Client: The target is a phage tail assembly chaperone from Pseudomonas, possibly just one domain of it. The binder is a nanobody.

Target: MAKISILQNPTFKADVEIPRVGDKPVKVQFVFNYLDRDKLADFTDAGLSSSKEVRELLDKDPTVREVTAKILDHQIDQLQTIIASWGFEEELNESNLRALVGSAASVPEAILIAYHGAYKAAREGN

Starting nanobody: QVQLVETGGGLVQPGGSLKLSCAASGSVSDIILMGWYRQAPGKQRELVATMGSKGTILSEDSVKGRFTISRDNAKNTVYLQMNSLKPEDTAVYYCNAFKAGPIIIDYWGQGTQVTVSS

Where do they meet?

Consultant: On a mostly helical surface, spanning target residues Thr44 to Gln78 and Ala105 to His116. Numbering is sequential along each chain, with no antibody scheme. All structures and binding changes here are computed predictions, not observations.

Client: What happens with L58Y in CDR2 plus G101D in CDR3?

Consultant: Together they are expected to reduce affinity sharply. Binder Leu58 lies against target Pro62 and Val67, and Gly101's backbone hydrogen-bonds to target Ser51. The variant has no reliable modelled pose, so neither substitution can be singled out.

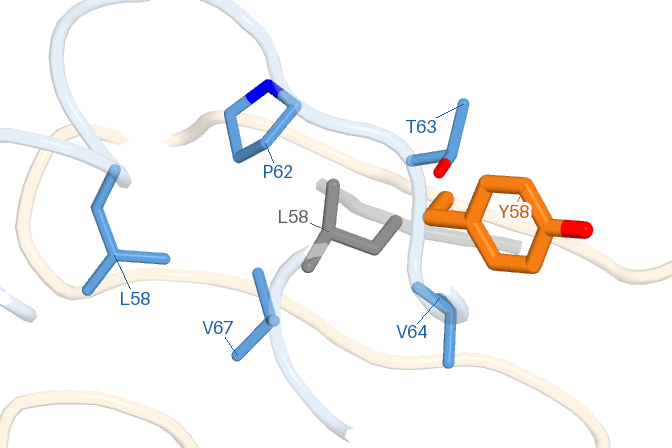
L58Y near target Pro62, Val64 and Val67, with the old side chain gray, the new one orange and target residues blue. These views use one predicted model apiece and draw its polar contacts as dashes; a bond that most other predictions lack is treated as absent in the text.

Client: And I104F, in CDR3?

Consultant: That is predicted to be helpful. Isoleucine touches target Ser50, His74 and Gln78. Phenylalanine keeps Ser50 and reaches Ser51, Val54, Ile71 and Gln75, while its backbone hydrogen bond moves from Gln78 to Gln75. The ring probably covers more nonpolar surface, outweighing the loss of binder Gly101's hydrogen bond. This becomes the parent sequence.

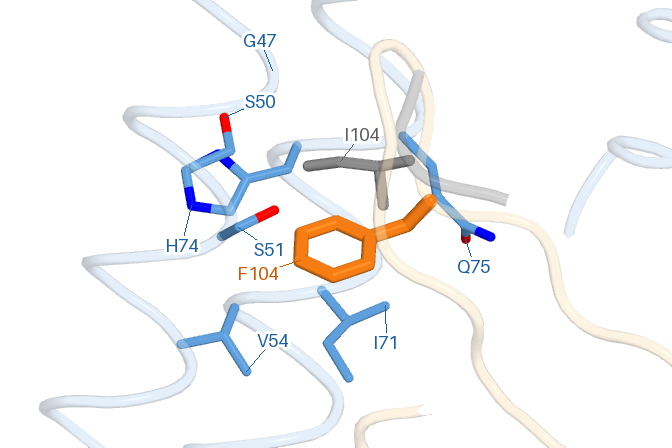
I104F among target Ser50, Ser51, Val54, Ile71, His74 and Gln75.

Client: What about V28I, in CDR1?

Consultant: It is predicted to be harmless, with no real gain. Neither side chain contacts the target consistently, and the parent sequence stays.

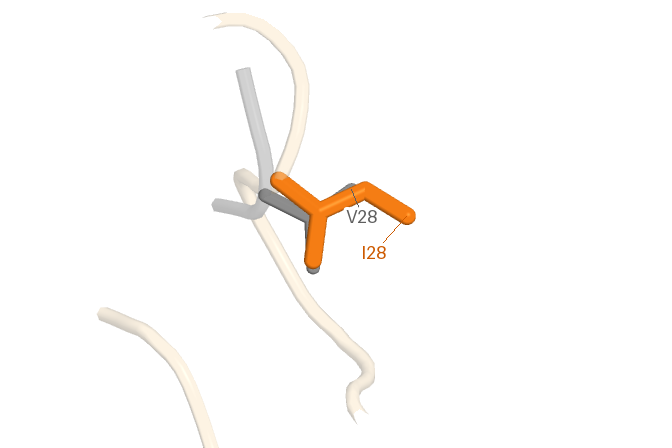
V28I, with no target residue close enough to draw.

Client: How does D106H in CDR3 fare?

Consultant: It is expected to enhance affinity greatly. Aspartate hydrogen-bonds to target Gln75; histidine instead rests against target Glu109 and makes a backbone hydrogen bond to it. Removing a negative charge near that glutamate may help. Binder Ala100 also gains backbone bonds to target Ser51 and Arg55, and binder Ile32 reaches target Leu58, though binder Ile103, Ile105 and Tyr107 lose some packing. The parent sequence now includes His106.

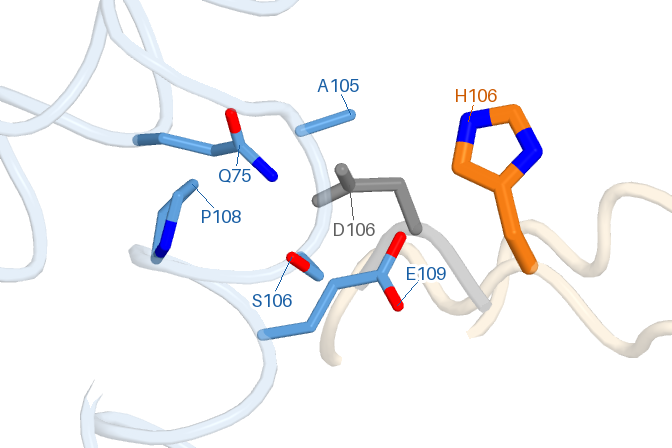
D106H near target Gln75, Pro108 and Glu109.

Client: What does P102A do in the same loop?

Consultant: Predicted affinity is essentially unchanged. Alanine gives up proline's contacts with target Thr44 and Leu48 but keeps the backbone hydrogen bond to Gln78, suggesting those side-chain contacts add little. The parent keeps proline.

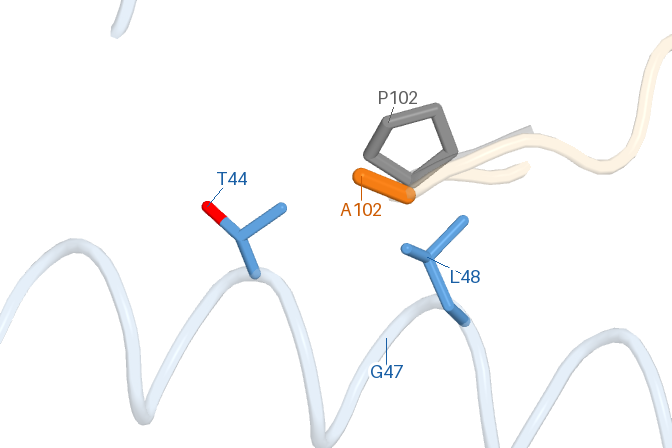
P102A beside target Thr44, Gly47 and Leu48.

Client: Suppose L58K is combined with F104W?

Consultant: The pair is predicted to be very harmful. Binder Leu58 normally meets target Pro62 and Val67, and Phe104 nestles among target residues including Val54, Ile71 and His74. The variant yields no dependable pose. A charge on a nonpolar patch or an oversized ring could each be responsible.

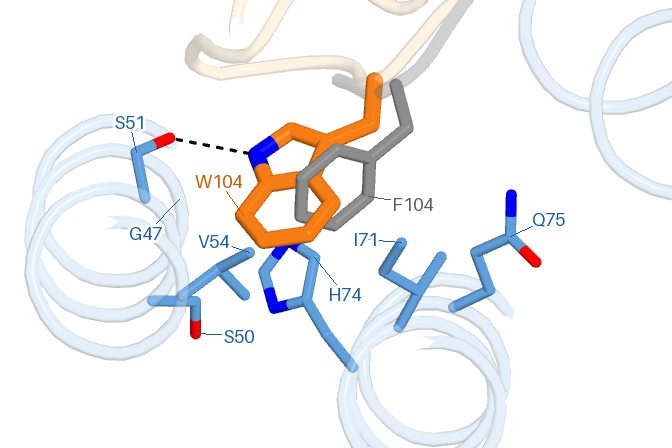
F104W among target Ser50, Val54, Ile71 and His74.

Client: And I103L, in CDR3?

Consultant: Expect a large reduction in affinity. Isoleucine packs against target Leu112, whereas leucine contacts target Phe43, and binder Thr56 loses its packing on target Leu58. The side chains are the same size, so branching may matter to how the loop sits, but the contacts hardly explain so large an effect.

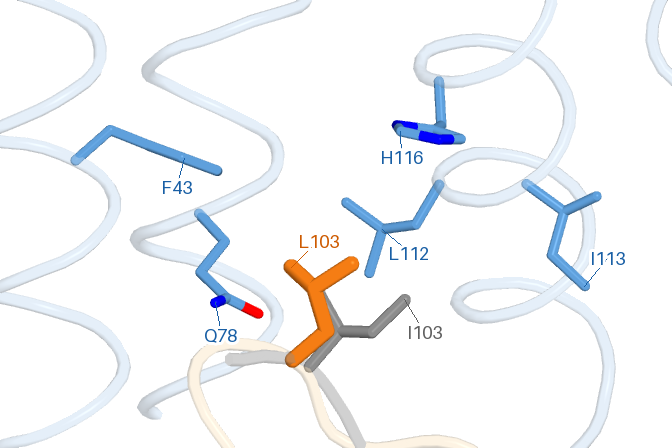
I103L near target Phe43, Leu112 and His116.

Client: What about I105R, further along CDR3?

Consultant: It is predicted to be harmful. Arginine still touches target Ile113, as isoleucine does, but binder Ala100 loses both backbone bonds to target Ser51 and Arg55. The long, charged side chain may shift the loop.

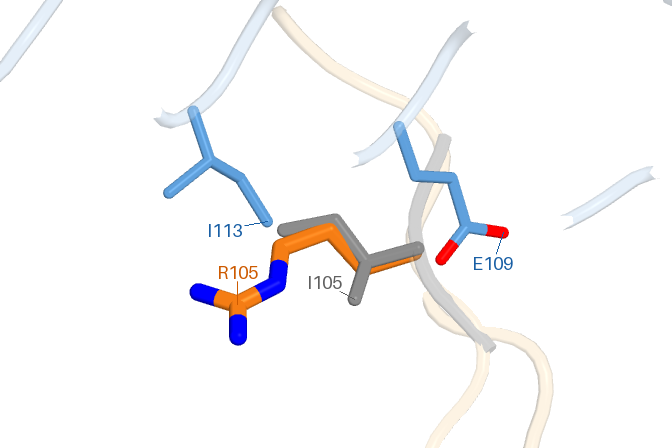
I105R beside target Glu109 and Ile113.

Client: How do A100Y and I103F do together?

Consultant: They are expected to reduce affinity substantially. Tyr100 trades alanine's backbone bonds for packing against target Leu48, Ser51, Lys52 and Arg55. Phe103 leaves target Leu112 for Phe43, Tyr115 and His116. Other contacts rearrange, and binder His106 loses its bond to target Glu109. The new packing apparently fails to compensate, though the two substitutions' effects cannot be separated.

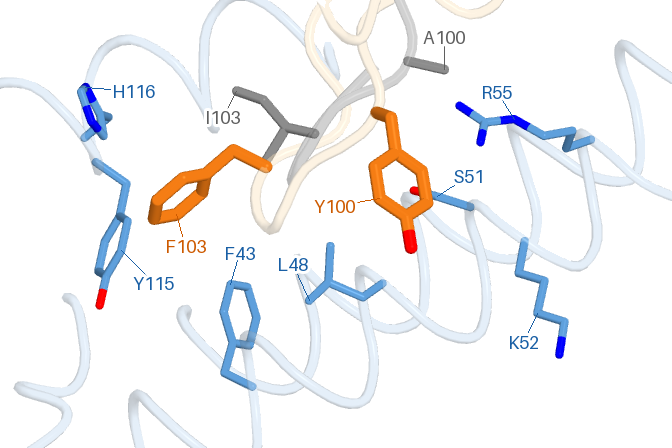
A100Y and I103F with target Phe43, Leu48, Ser51, Arg55, Tyr115 and His116.

Client: And G52S in CDR2 with F98L in CDR3?

Consultant: This variant is expected to enhance affinity. Gly52 has no lasting target contact, and serine only grazes target Leu58. Phe98 packs against target Ile71, which leucine just brushes. These contacts don't explain the gain, and neither substitution can be credited alone. Both enter the parent sequence.

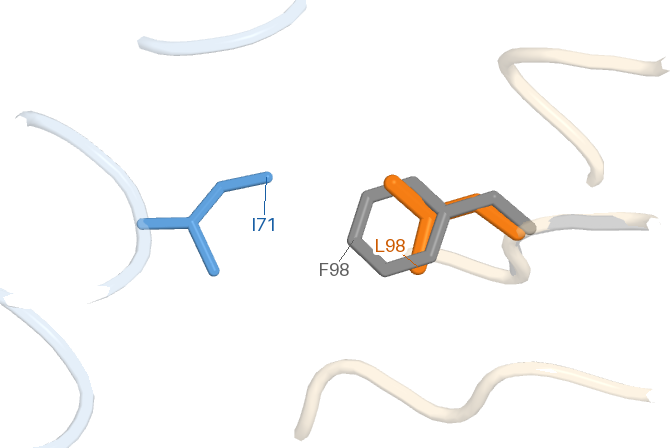
F98L next to target Ile71.

Client: What is the prediction for A100E?

Consultant: It is predicted to be strongly harmful. Glutamate hydrogen-bonds to target Ser51 and forms a salt bridge with Arg55, replacing alanine's backbone bonds to both. Meanwhile binder Asp30 loses its own salt bridge to Arg55, and Phe104 loses contact with target Ser50. The new charge seems to displace existing interactions. As with tyrosine, a larger residue here accompanies loss of the backbone bonds.

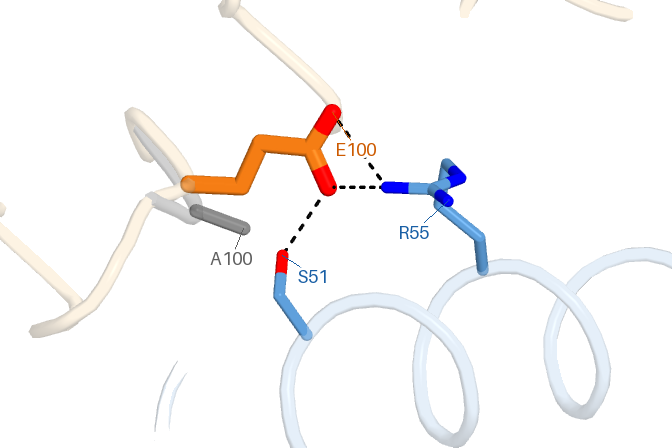
A100E with target Ser51 and Arg55.

Client: What if L58R comes with F104Q?

Consultant: A steep drop in affinity is expected. Polar side chains replace both the leucine against target Pro62 and Val67 and the ring against target Val54 and Ile71. Lost hydrophobic packing is a plausible cause, but no trustworthy pose emerges to show which substitution matters.

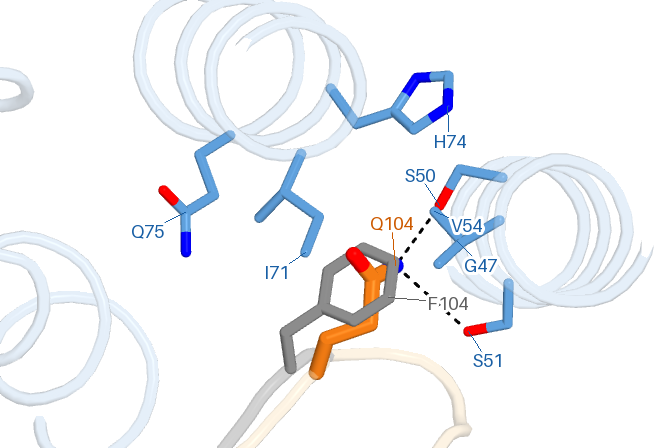
F104Q among target Ser50, Val54, Ile71 and His74.

Client: And I105N?

Consultant: Asparagine is predicted to be harmful. It loses isoleucine's contact with target Ile113 and scarcely reaches Glu109, although binder Leu58 gains contact with target Val64. Taken with the arginine variant, this suggests a preference for a nonpolar side chain here.

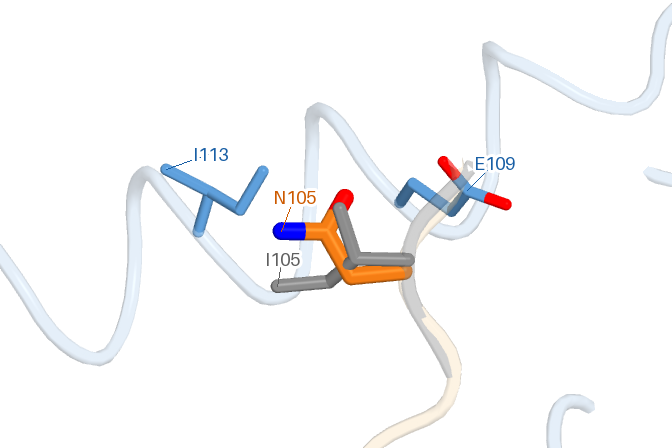
I105N beside target Glu109 and Ile113.

Client: How about F104T?

Consultant: It is expected to reduce affinity. Threonine hydrogen-bonds to target Ser51 and, through its backbone, to Gln75, but the ring's packing against Val54, Ile71 and their neighbors disappears. Binder Leu98 and Ile103 gain contacts, while Ala100 loses its backbone bonds and Ile32 loses target Leu58. Polar bonds appear a poor exchange for filling this space.

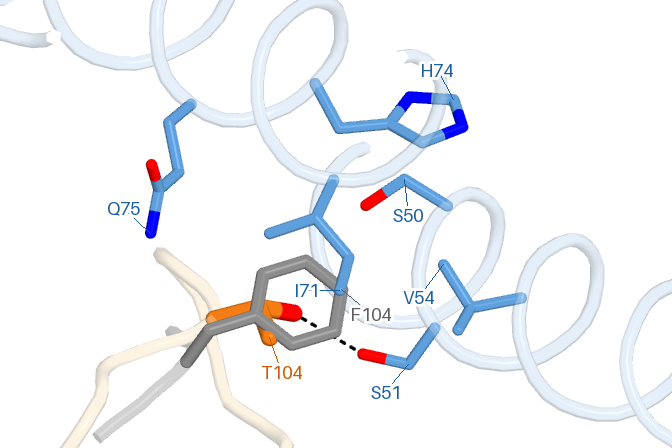
F104T among target Ser51, Val54, Ile71 and Gln75.

Client: And S59I, in CDR2?

Consultant: The substitution is predicted to be harmless but no improvement. Serine only skims target Val64, and isoleucine makes no stable contact, so the parent sequence stands.

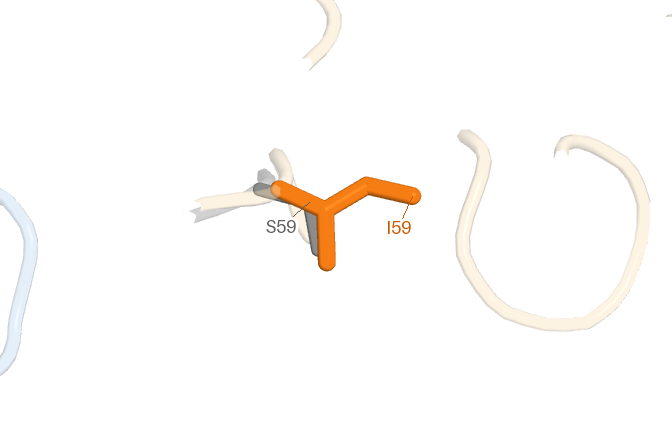
S59I, with no target residue near enough to show.

Client: Which design comes out best overall?

Consultant: The one carrying G52S, F98L, I104F and D106H. It has a confidently modelled interface and is expected to bind far better than the starting nanobody.

Final nanobody: QVQLVETGGGLVQPGGSLKLSCAASGSVSDIILMGWYRQAPGKQRELVATMSSKGTILSEDSVKGRFTISRDNAKNTVYLQMNSLKPEDTAVYYCNALKAGPIFIHYWGQGTQVTVSS

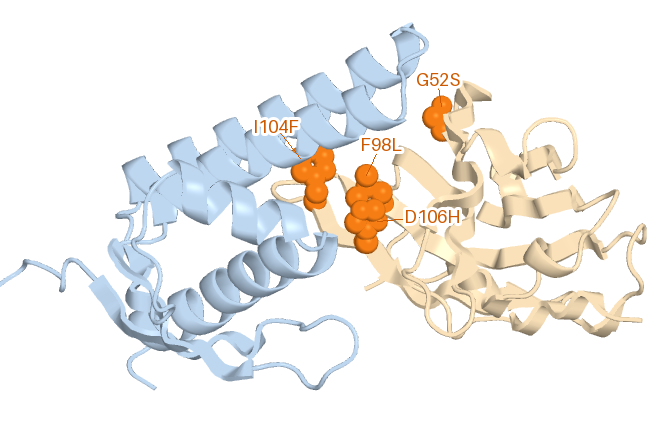
The final complex, with the target pale blue, the binder pale orange and side chains that differ from the start as orange spheres.

Client: So what does this target want from a binder?

Consultant: The predictions favor a closely fitted CDR3. They prefer phenylalanine at binder position 104, against target Val54, Ile71 and His74, and histidine over aspartate at 106, beside target Glu109. Isoleucine suits both 103 and 105, meeting target Leu112 and Ile113 respectively. A small residue at 100 appears to preserve the backbone bonds to target Ser51 and Arg55.

Outside CDR3, binder Ile32, Leu33 and Thr56 surround target Leu58, while binder Asp30 and Lys54 form salt bridges with target Arg55 and Asp59, though none of these positions is varied. Binder Leu58, against target Pro62 and Val67, seems worth keeping, but it is only ever replaced alongside another substitution. Binder positions 28, 59 and 102 tolerate the changes tried.

The predictions argue against polar residues at 104 or 105, against even a conservative swap at 103, and against adding bulk or a salt bridge at 100 at the cost of interactions already there.